# Side-chain changes in a minibinder against an ImmA/IrrE peptidase

The target was an ImmA/IrrE family metallo-endopeptidase from Actinomycetes: MAAKIVDGVIFICASLTQAARRSALGHELEHIDRGSEHDIPDSWFRRKEEQAVDIIAARKLIELDDLVEALTWTRGLPDRECAWELWTDVHTLTVRIAHLTPDERRYLSNELERRQL

The starting design was a 71-residue minibinder: MKLVRFKFKDGDEVRILITDEAKFISVPASKVSEVVSLLLDFVFKDYEEALKAVESKVKDKDIEIVPEEVD

Computed backbone of the complex, before any changes:
């Protein structure tokens, strides 16, 4: 078991890579910050809360300028190497990119174009 | 085992229990935003490196870092 919250305590397995530990901590801390570390009985609301936590945690774990630099390194490819450069797992990177705001997306596109990517 | 406590002026406490198998972190919701960077140090870095970084970051703050060796 990689990471979880039990009775308000975050558990992070020692066997995780540094990137996975960072991603797991960010996700679980967001649950605590939002007051959602406890089970939500309704599966639809629980799923929506997990989605919200994923989005917010990814934004906190991956700063926009760092994302620009990582994508520059991978020549625009948001792959596993890109996630490694950001010290996050691929899921966190995917969520970050999928939920860029219009302003963020414009900024990212402009920076990559400037760097001829 | 190592236990590290962040003691706040208002009496709140963040606790990190570090074992060979896992890290167990207790953090009050009201303190999350203030301690994210400190917790990341303990999750990302080796214990001694993390402790040094965290103590440096709280030097001018109302946060006391209390490390303890636990059997």
């Amino acid at each position: 078991m990689a990471a979880k919250i039990v009775d308000g305590v975050i558990f992070i397995c020692a066997s995780l890579t540094q990137a996975a530990r960072r991603s797991a901590l960010g996700h679980e801390l967001e649950h605590i910050d939002r007051g959602s570390e406890h089970d939500i009985p309704d599966s639809w609301f629980r799923r929506k809360e997990e989605q919200a936590v994923d989005i917010i945690a990814a934004r906190k774990l991956i700063e926009l300028d760092d994302l620009v630099e990582a994508l520059t390194w991978t020549r625009g490819l948001p792959d596993r190497e890109c996630a490694w450069e950001l010290w996050t797992d691929v899921h966190t990177l995917t969520v970050r990119i999928a939920h860029l705001t219009p302003d963020e997306r414009r900024y990212l596109s402009n920076e990559l174009e400037r760097r001829q990517l | 085992m190592k236990l590290v406590r962040f003691k706040f002026k208002d009496g709140d406490e963040v606790r990190i229990l570090i074992t060979d198998e896992a890290k167990f972190i207790s953090v009050p919701a009201s303190k999350v935003s203030e301690v994210v960077s400190l917790l990341l140090d303990f999750v990302f870095k080796d214990y001694e490196e993390a402790l040094k970084a965290v103590e440096s970051k709280v030097k001018d703050k109302d946060i006391e870092i209390v490390p303890e060796e636990v059997d």

The site combined a target strand, V9 to C13, with a helical surface running from Q18 to D33 and nearby residues including K60, L61 and W87. The binder's third strand paired with the target strand, while its first helix lay against the helical surface. Below, residues belong to the binder unless assigned to the target.

All structures and outcomes here were computed predictions, not measurements.

## P28Q and A29S

The first variant replaced P28, a loop residue that grazed target I32, and A29, a helix residue resting against it. Modeling suggested that the binder lost much of its affinity.

No reliable binding arrangement emerged. Losing proline's rigidity or putting polar serine beside a hydrophobic residue could have been responsible.

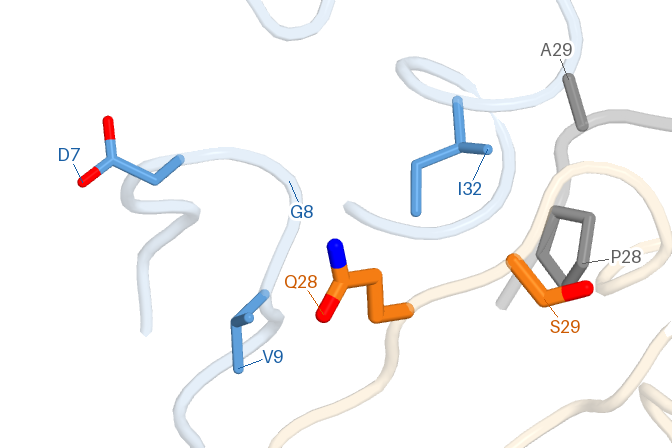
P28Q and A29S laid onto the earlier design's pose, with old side chains gray, new ones orange and target D7, G8, V9 and I32 blue. Only one of the repeated predictions is pictured each time, with dashes for its possible hydrogen bonds; some don't hold up in repeat predictions, and the text doesn't count them.

## I25R and V43D

I25 shared a backbone hydrogen bond with target I10, while V43 touched target R21 and L25 and bonded to R21 through its backbone. For the I25R and V43D variant, predicted affinity declined steeply.

The binder could not be placed with confidence. Both changes put charges at hydrophobic positions, where shedding water was probably costly.

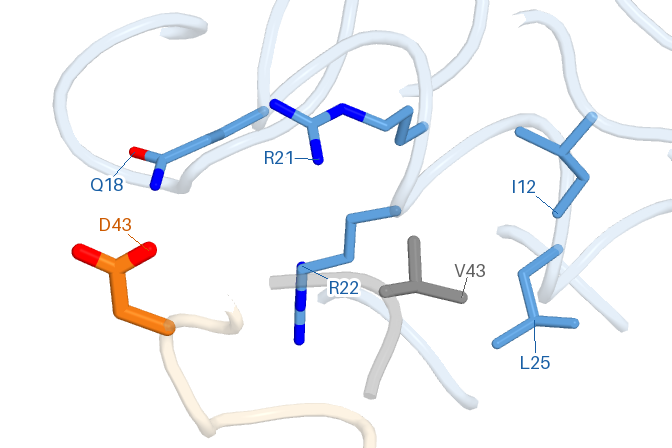
V43D laid onto the earlier design's pose, near target R21, R22 and L25.

## D20L

D20, in a loop, only brushed target A14. Changing it to leucine likely disfavored complex formation, according to the prediction.

The binding arrangement became uncertain, which so faint a contact did not explain. Aspartate may have helped shape the loop.

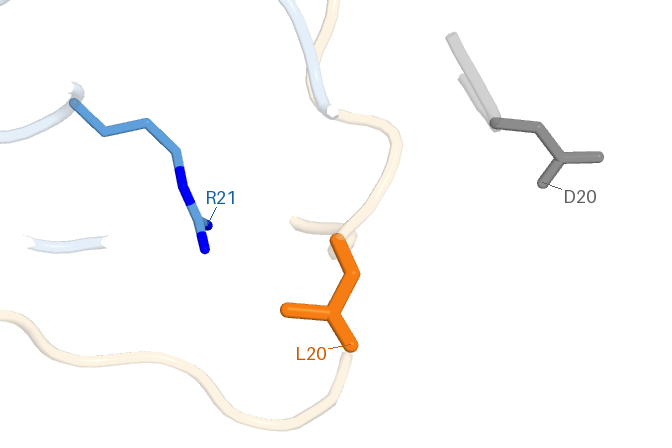
D20L laid onto the earlier design's pose, with target R21.

## A22F and L40I

On the strand, A22 sat against target F11; on the helix, L40 met target R22 and L25. With A22F and L40I, the modeled binder may well have bound far less avidly.

No dependable complex was predicted. The large ring could have crowded the paired strands, and isoleucine, which branches close to the backbone, generally suits helices less than leucine does.

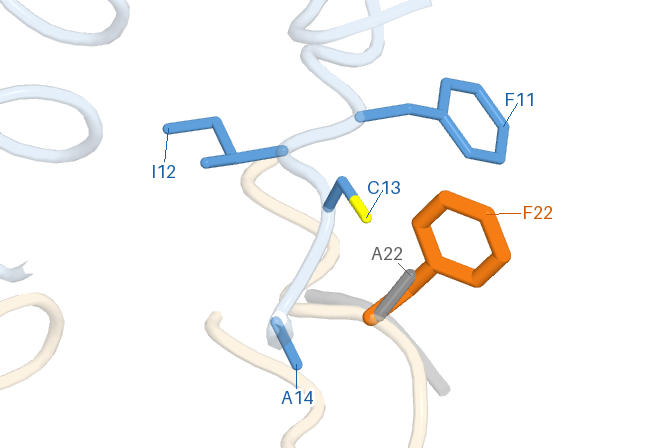
A22F beside target F11, I12, C13 and A14.

## A22Y

This variant changed only A22, the neighbor of target F11, to tyrosine. It seemed from the prediction to bind less strongly than the best design so far.

Its position on the target was unresolved. A space that suited alanine's methyl group may have been too tight for a ring.

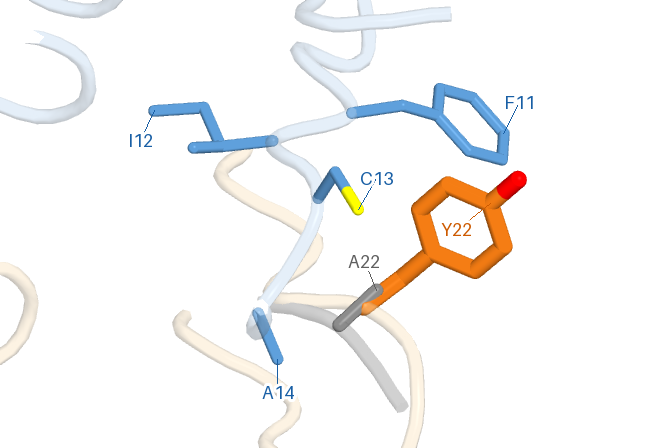
A22Y beside target F11, I12, C13 and A14.

## E21N and F44N

Asparagine replaced both E21, whose backbone bonded to target A14, and F44, which touched target Q18 and W87 and made a backbone hydrogen bond to Q18. Modeling suggested that the binder retained its affinity, and the changes were not kept.

N21 preserved the backbone bond, which needs no particular side chain. N44 still touched target Q18, but traded the bond to it and the W87 contact for a hydrogen bond to target R21, perhaps an even exchange.

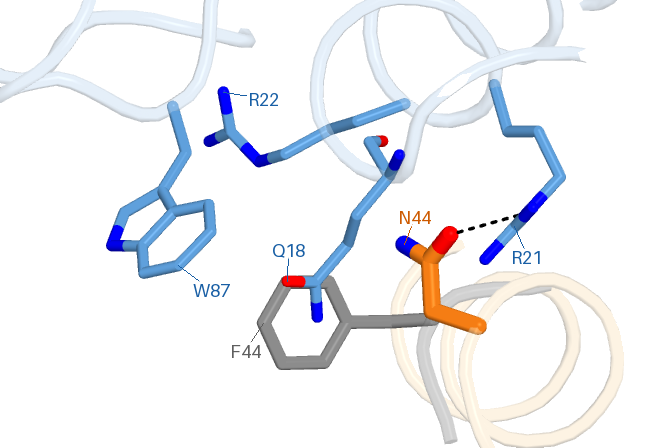
F44N among target Q18, R21, R22 and W87.

## A22F

Here phenylalanine replaced A22, against target F11, with L40 left intact. For this variant, the computed affinity declined.

As with tyrosine, no trustworthy arrangement emerged, consistent with limited room at this position. The loss was smaller than with A22F and L40I together, suggesting that L40I had added its own cost.

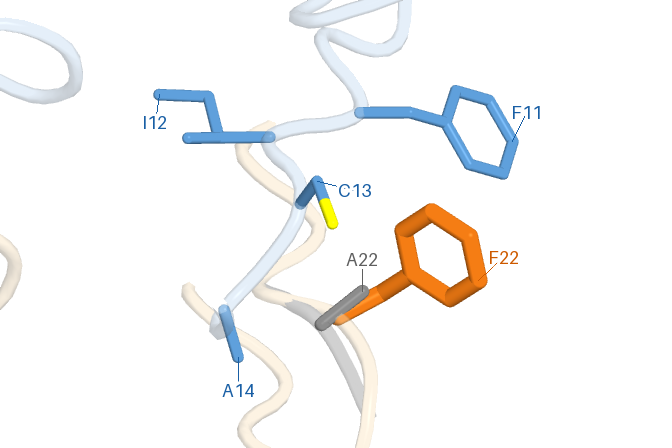
A22F with target residues F11 through A14.

## F24M and V43Y

F24 lay across target V9 and F11, and V43 against target R21 and L25. Together, F24M and V43Y were predicted to strongly disfavor complex formation.

The new contacts could not be established. Tyrosine may have been too bulky for valine's place, or flexible methionine a poor substitute for a flat ring; the pairing left this open.

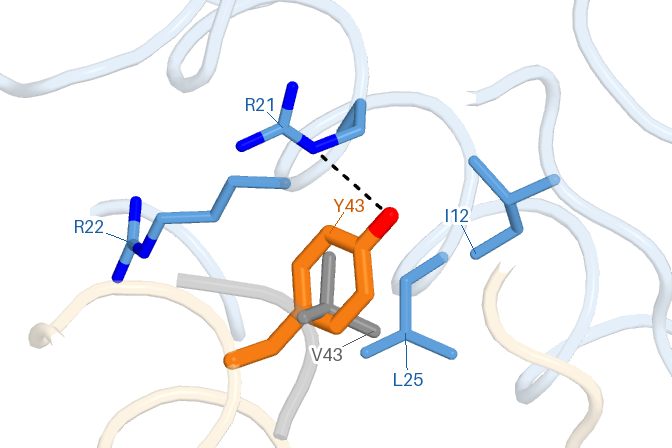
V43Y near target I12, R21, R22 and L25.

## I25N

I25 joined the binder's strand to target I10 through its backbone. With I25N, the binder may well have bound far less avidly, judging by the model.

The complex became uncertain even though asparagine offers the same backbone groups. Isoleucine's hydrophobicity and preference for strands probably supported the pairing, which would also fit the earlier variant containing I25R.

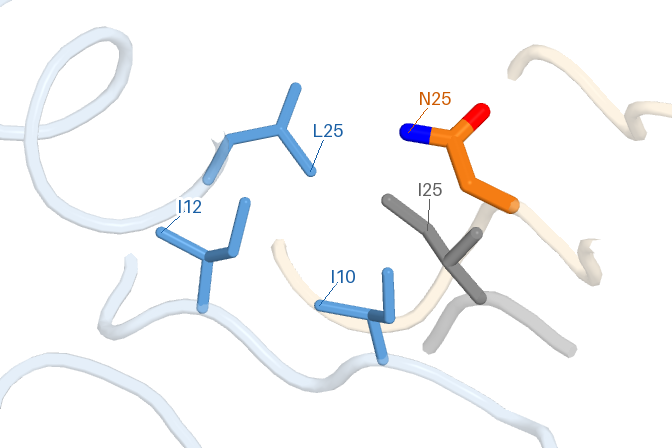
I25N with target I10, I12 and L25.

## V36R

Arginine replaced V36, a helix residue touching target L29. In the prediction, this variant seemed to bind far more strongly than the starting design, and it became the best design so far.

R36 formed a salt bridge with target E30 and lay against target K60, while I25 gained contact with target L25. Arginine's reach and charge pairing apparently outweighed any repulsion from the nearby lysine.

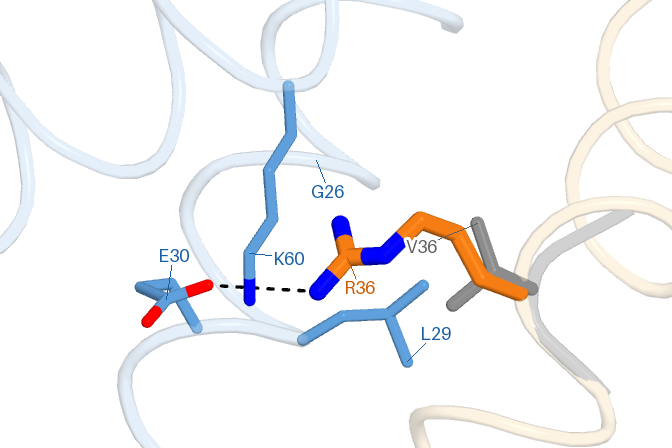
V36R among target G26, L29, E30 and K60.

## F44M

With R36 in place, methionine replaced F44, next to target Q18 and W87. Modeling suggested that the binder gained affinity, and the change was carried forward.

M44 kept those contacts and the backbone bond to target Q18, and also reached target R22, although I25 lost touch with target L25. The flexible chain may have settled more easily among these neighbors.

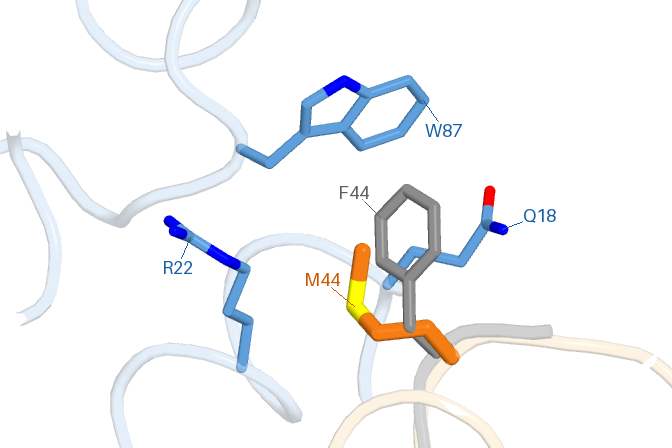
F44M beside target Q18, R22 and W87.

## K23Y and M44F

K23 bonded through its backbone to target I12, but held its positive charge near target R21. This variant changed it to tyrosine and returned M44, against target Q18, R22 and W87, to phenylalanine. Predicted affinity improved, and both changes were kept.

Y23 retained the backbone bond and nestled against target I12, A14 and R21, while F44 held methionine's contacts. I25 gained side-chain contact with target I10 and L25, and R36 replaced L39 against target L29.

This design differed from the V36R variant only by K23Y, so tyrosine accounted for the gain over that design. It probably both relieved charge repulsion and covered more surface.

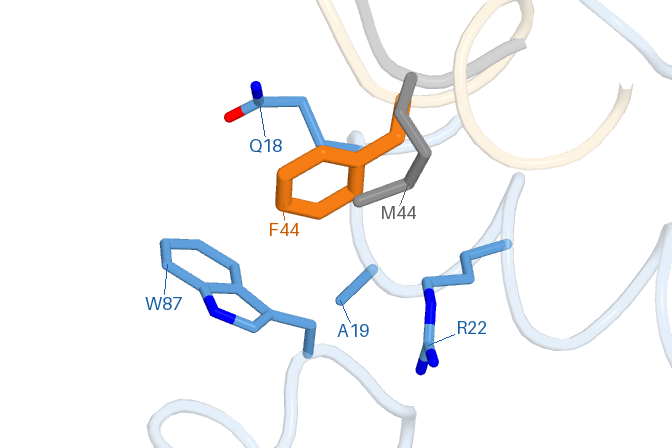
M44F among target Q18, A19, R22 and W87.

## A29E

A29 rested against target I32. Changing it to glutamate likely left complex formation unaffected in the model, so alanine stayed.

E29 touched the same residue, perhaps with its carbon stem while the charge remained in water.

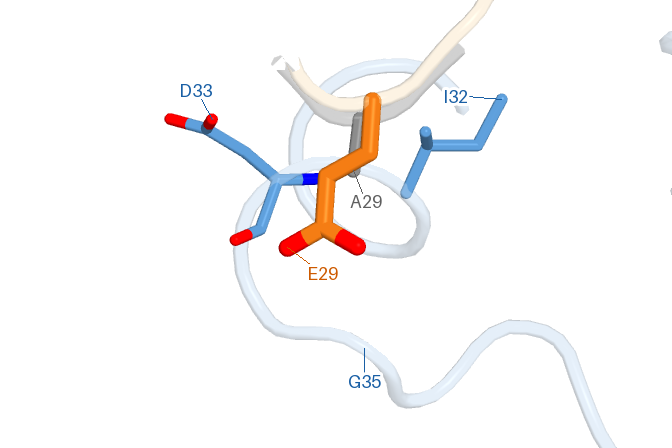
A29E near target I32, D33 and G35.

## F24R and V43I

F24 covered target V9 and F11, while V43 met target R21 and L25. With F24R and V43I, the modeled binder may well have bound much as before, and neither change was kept.

R24 touched target F11 but not V9, whereas I43 added target I12 and R22. Elsewhere, the binder's helix gained contacts and its strand lost some, so the effects may have canceled.

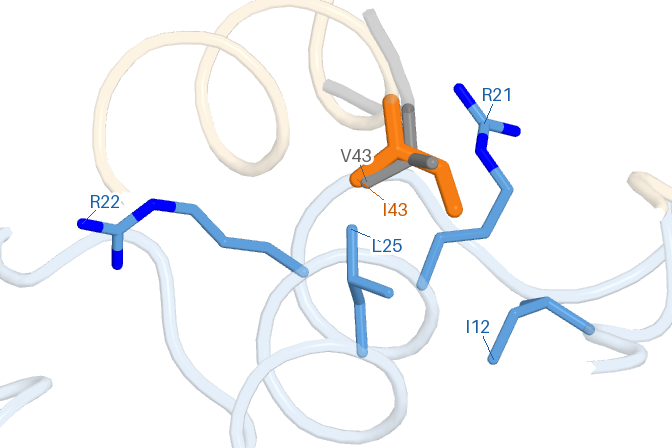
V43I among target I12, R21, R22 and L25.

## Y23I and V32I

Isoleucine replaced both Y23, against target I12, A14 and R21, and V32, against target I32 and D33. The variant seemed, as computed, to bind less strongly than the best design so far.

I23 kept only the backbone bond. Binder I32 and L39 gained target L29, but I25, A29 and R36 lost contacts. Removing the tyrosine ring was a plausible cause, though V32I could have contributed.

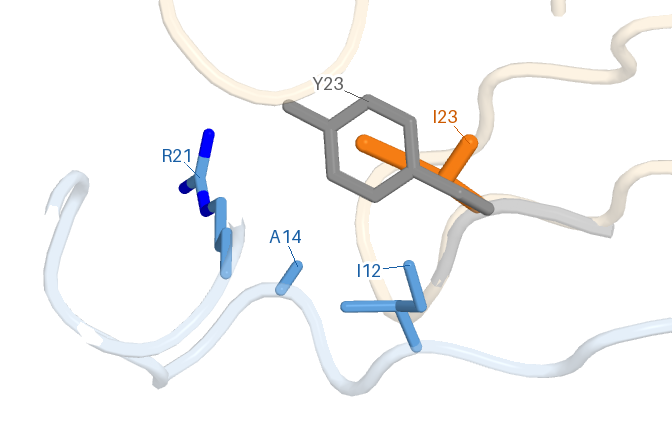
Y23I beside target I12, A14 and R21.

## A29V

Valine replaced A29, the helix residue beside target I32. Modeling suggested that the binder retained its affinity, and alanine again stayed.

V29 made the same contact. As with glutamate, a larger side chain apparently found nothing more to grip.

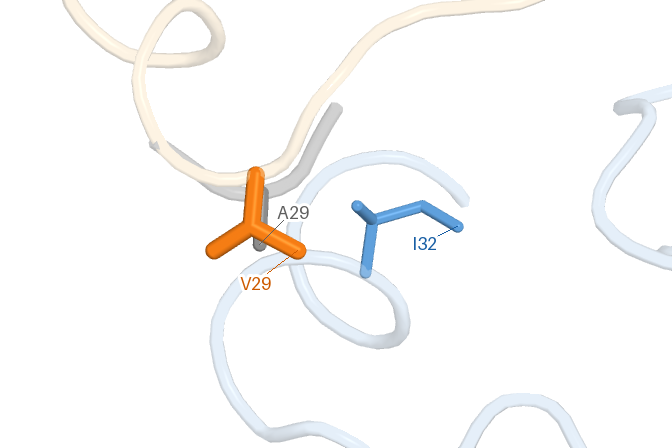
A29V next to target I32.

## The final design: K23Y and V36R

The best design overall carried K23Y and V36R, and was predicted to bind far better than the start, with a confidently modeled interface: MKLVRFKFKDGDEVRILITDEAYFISVPASKVSEVRSLLLDFVFKDYEEALKAVESKVKDKDIEIVPEEVD

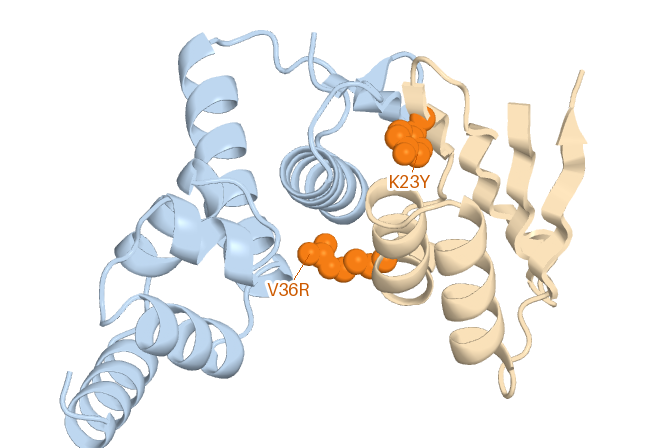
The final complex, with the target pale blue, the binder pale orange and the K23Y and V36R side chains as orange spheres.

## What this target wanted from a binder

Along the strand, the predictions favored backbone pairing from binder positions 21, 23 and 25 to target A14, I12 and I10. The preferred side chains were small at 22, tyrosine at 23 and hydrophobic at 25, with F24 covering target V9 and F11.

On the helix, they strongly favored arginine over valine at 36. In the final complex it lay against target L29 and K60 without the earlier salt bridge, so reach may have mattered as well as charge. Hydrophobic V32, L40 and V43 covered the target's helical surface. Position 29 tolerated glutamate or valine, and both phenylalanine and methionine suited position 44, beside target W87.

The predictions argued against aromatic rings at 22, asparagine at 25, leucine at 20 and lysine at 23, near target R21. Paired changes also cautioned, less conclusively, against isoleucine at 23 or 40 and aspartate or tyrosine at 43.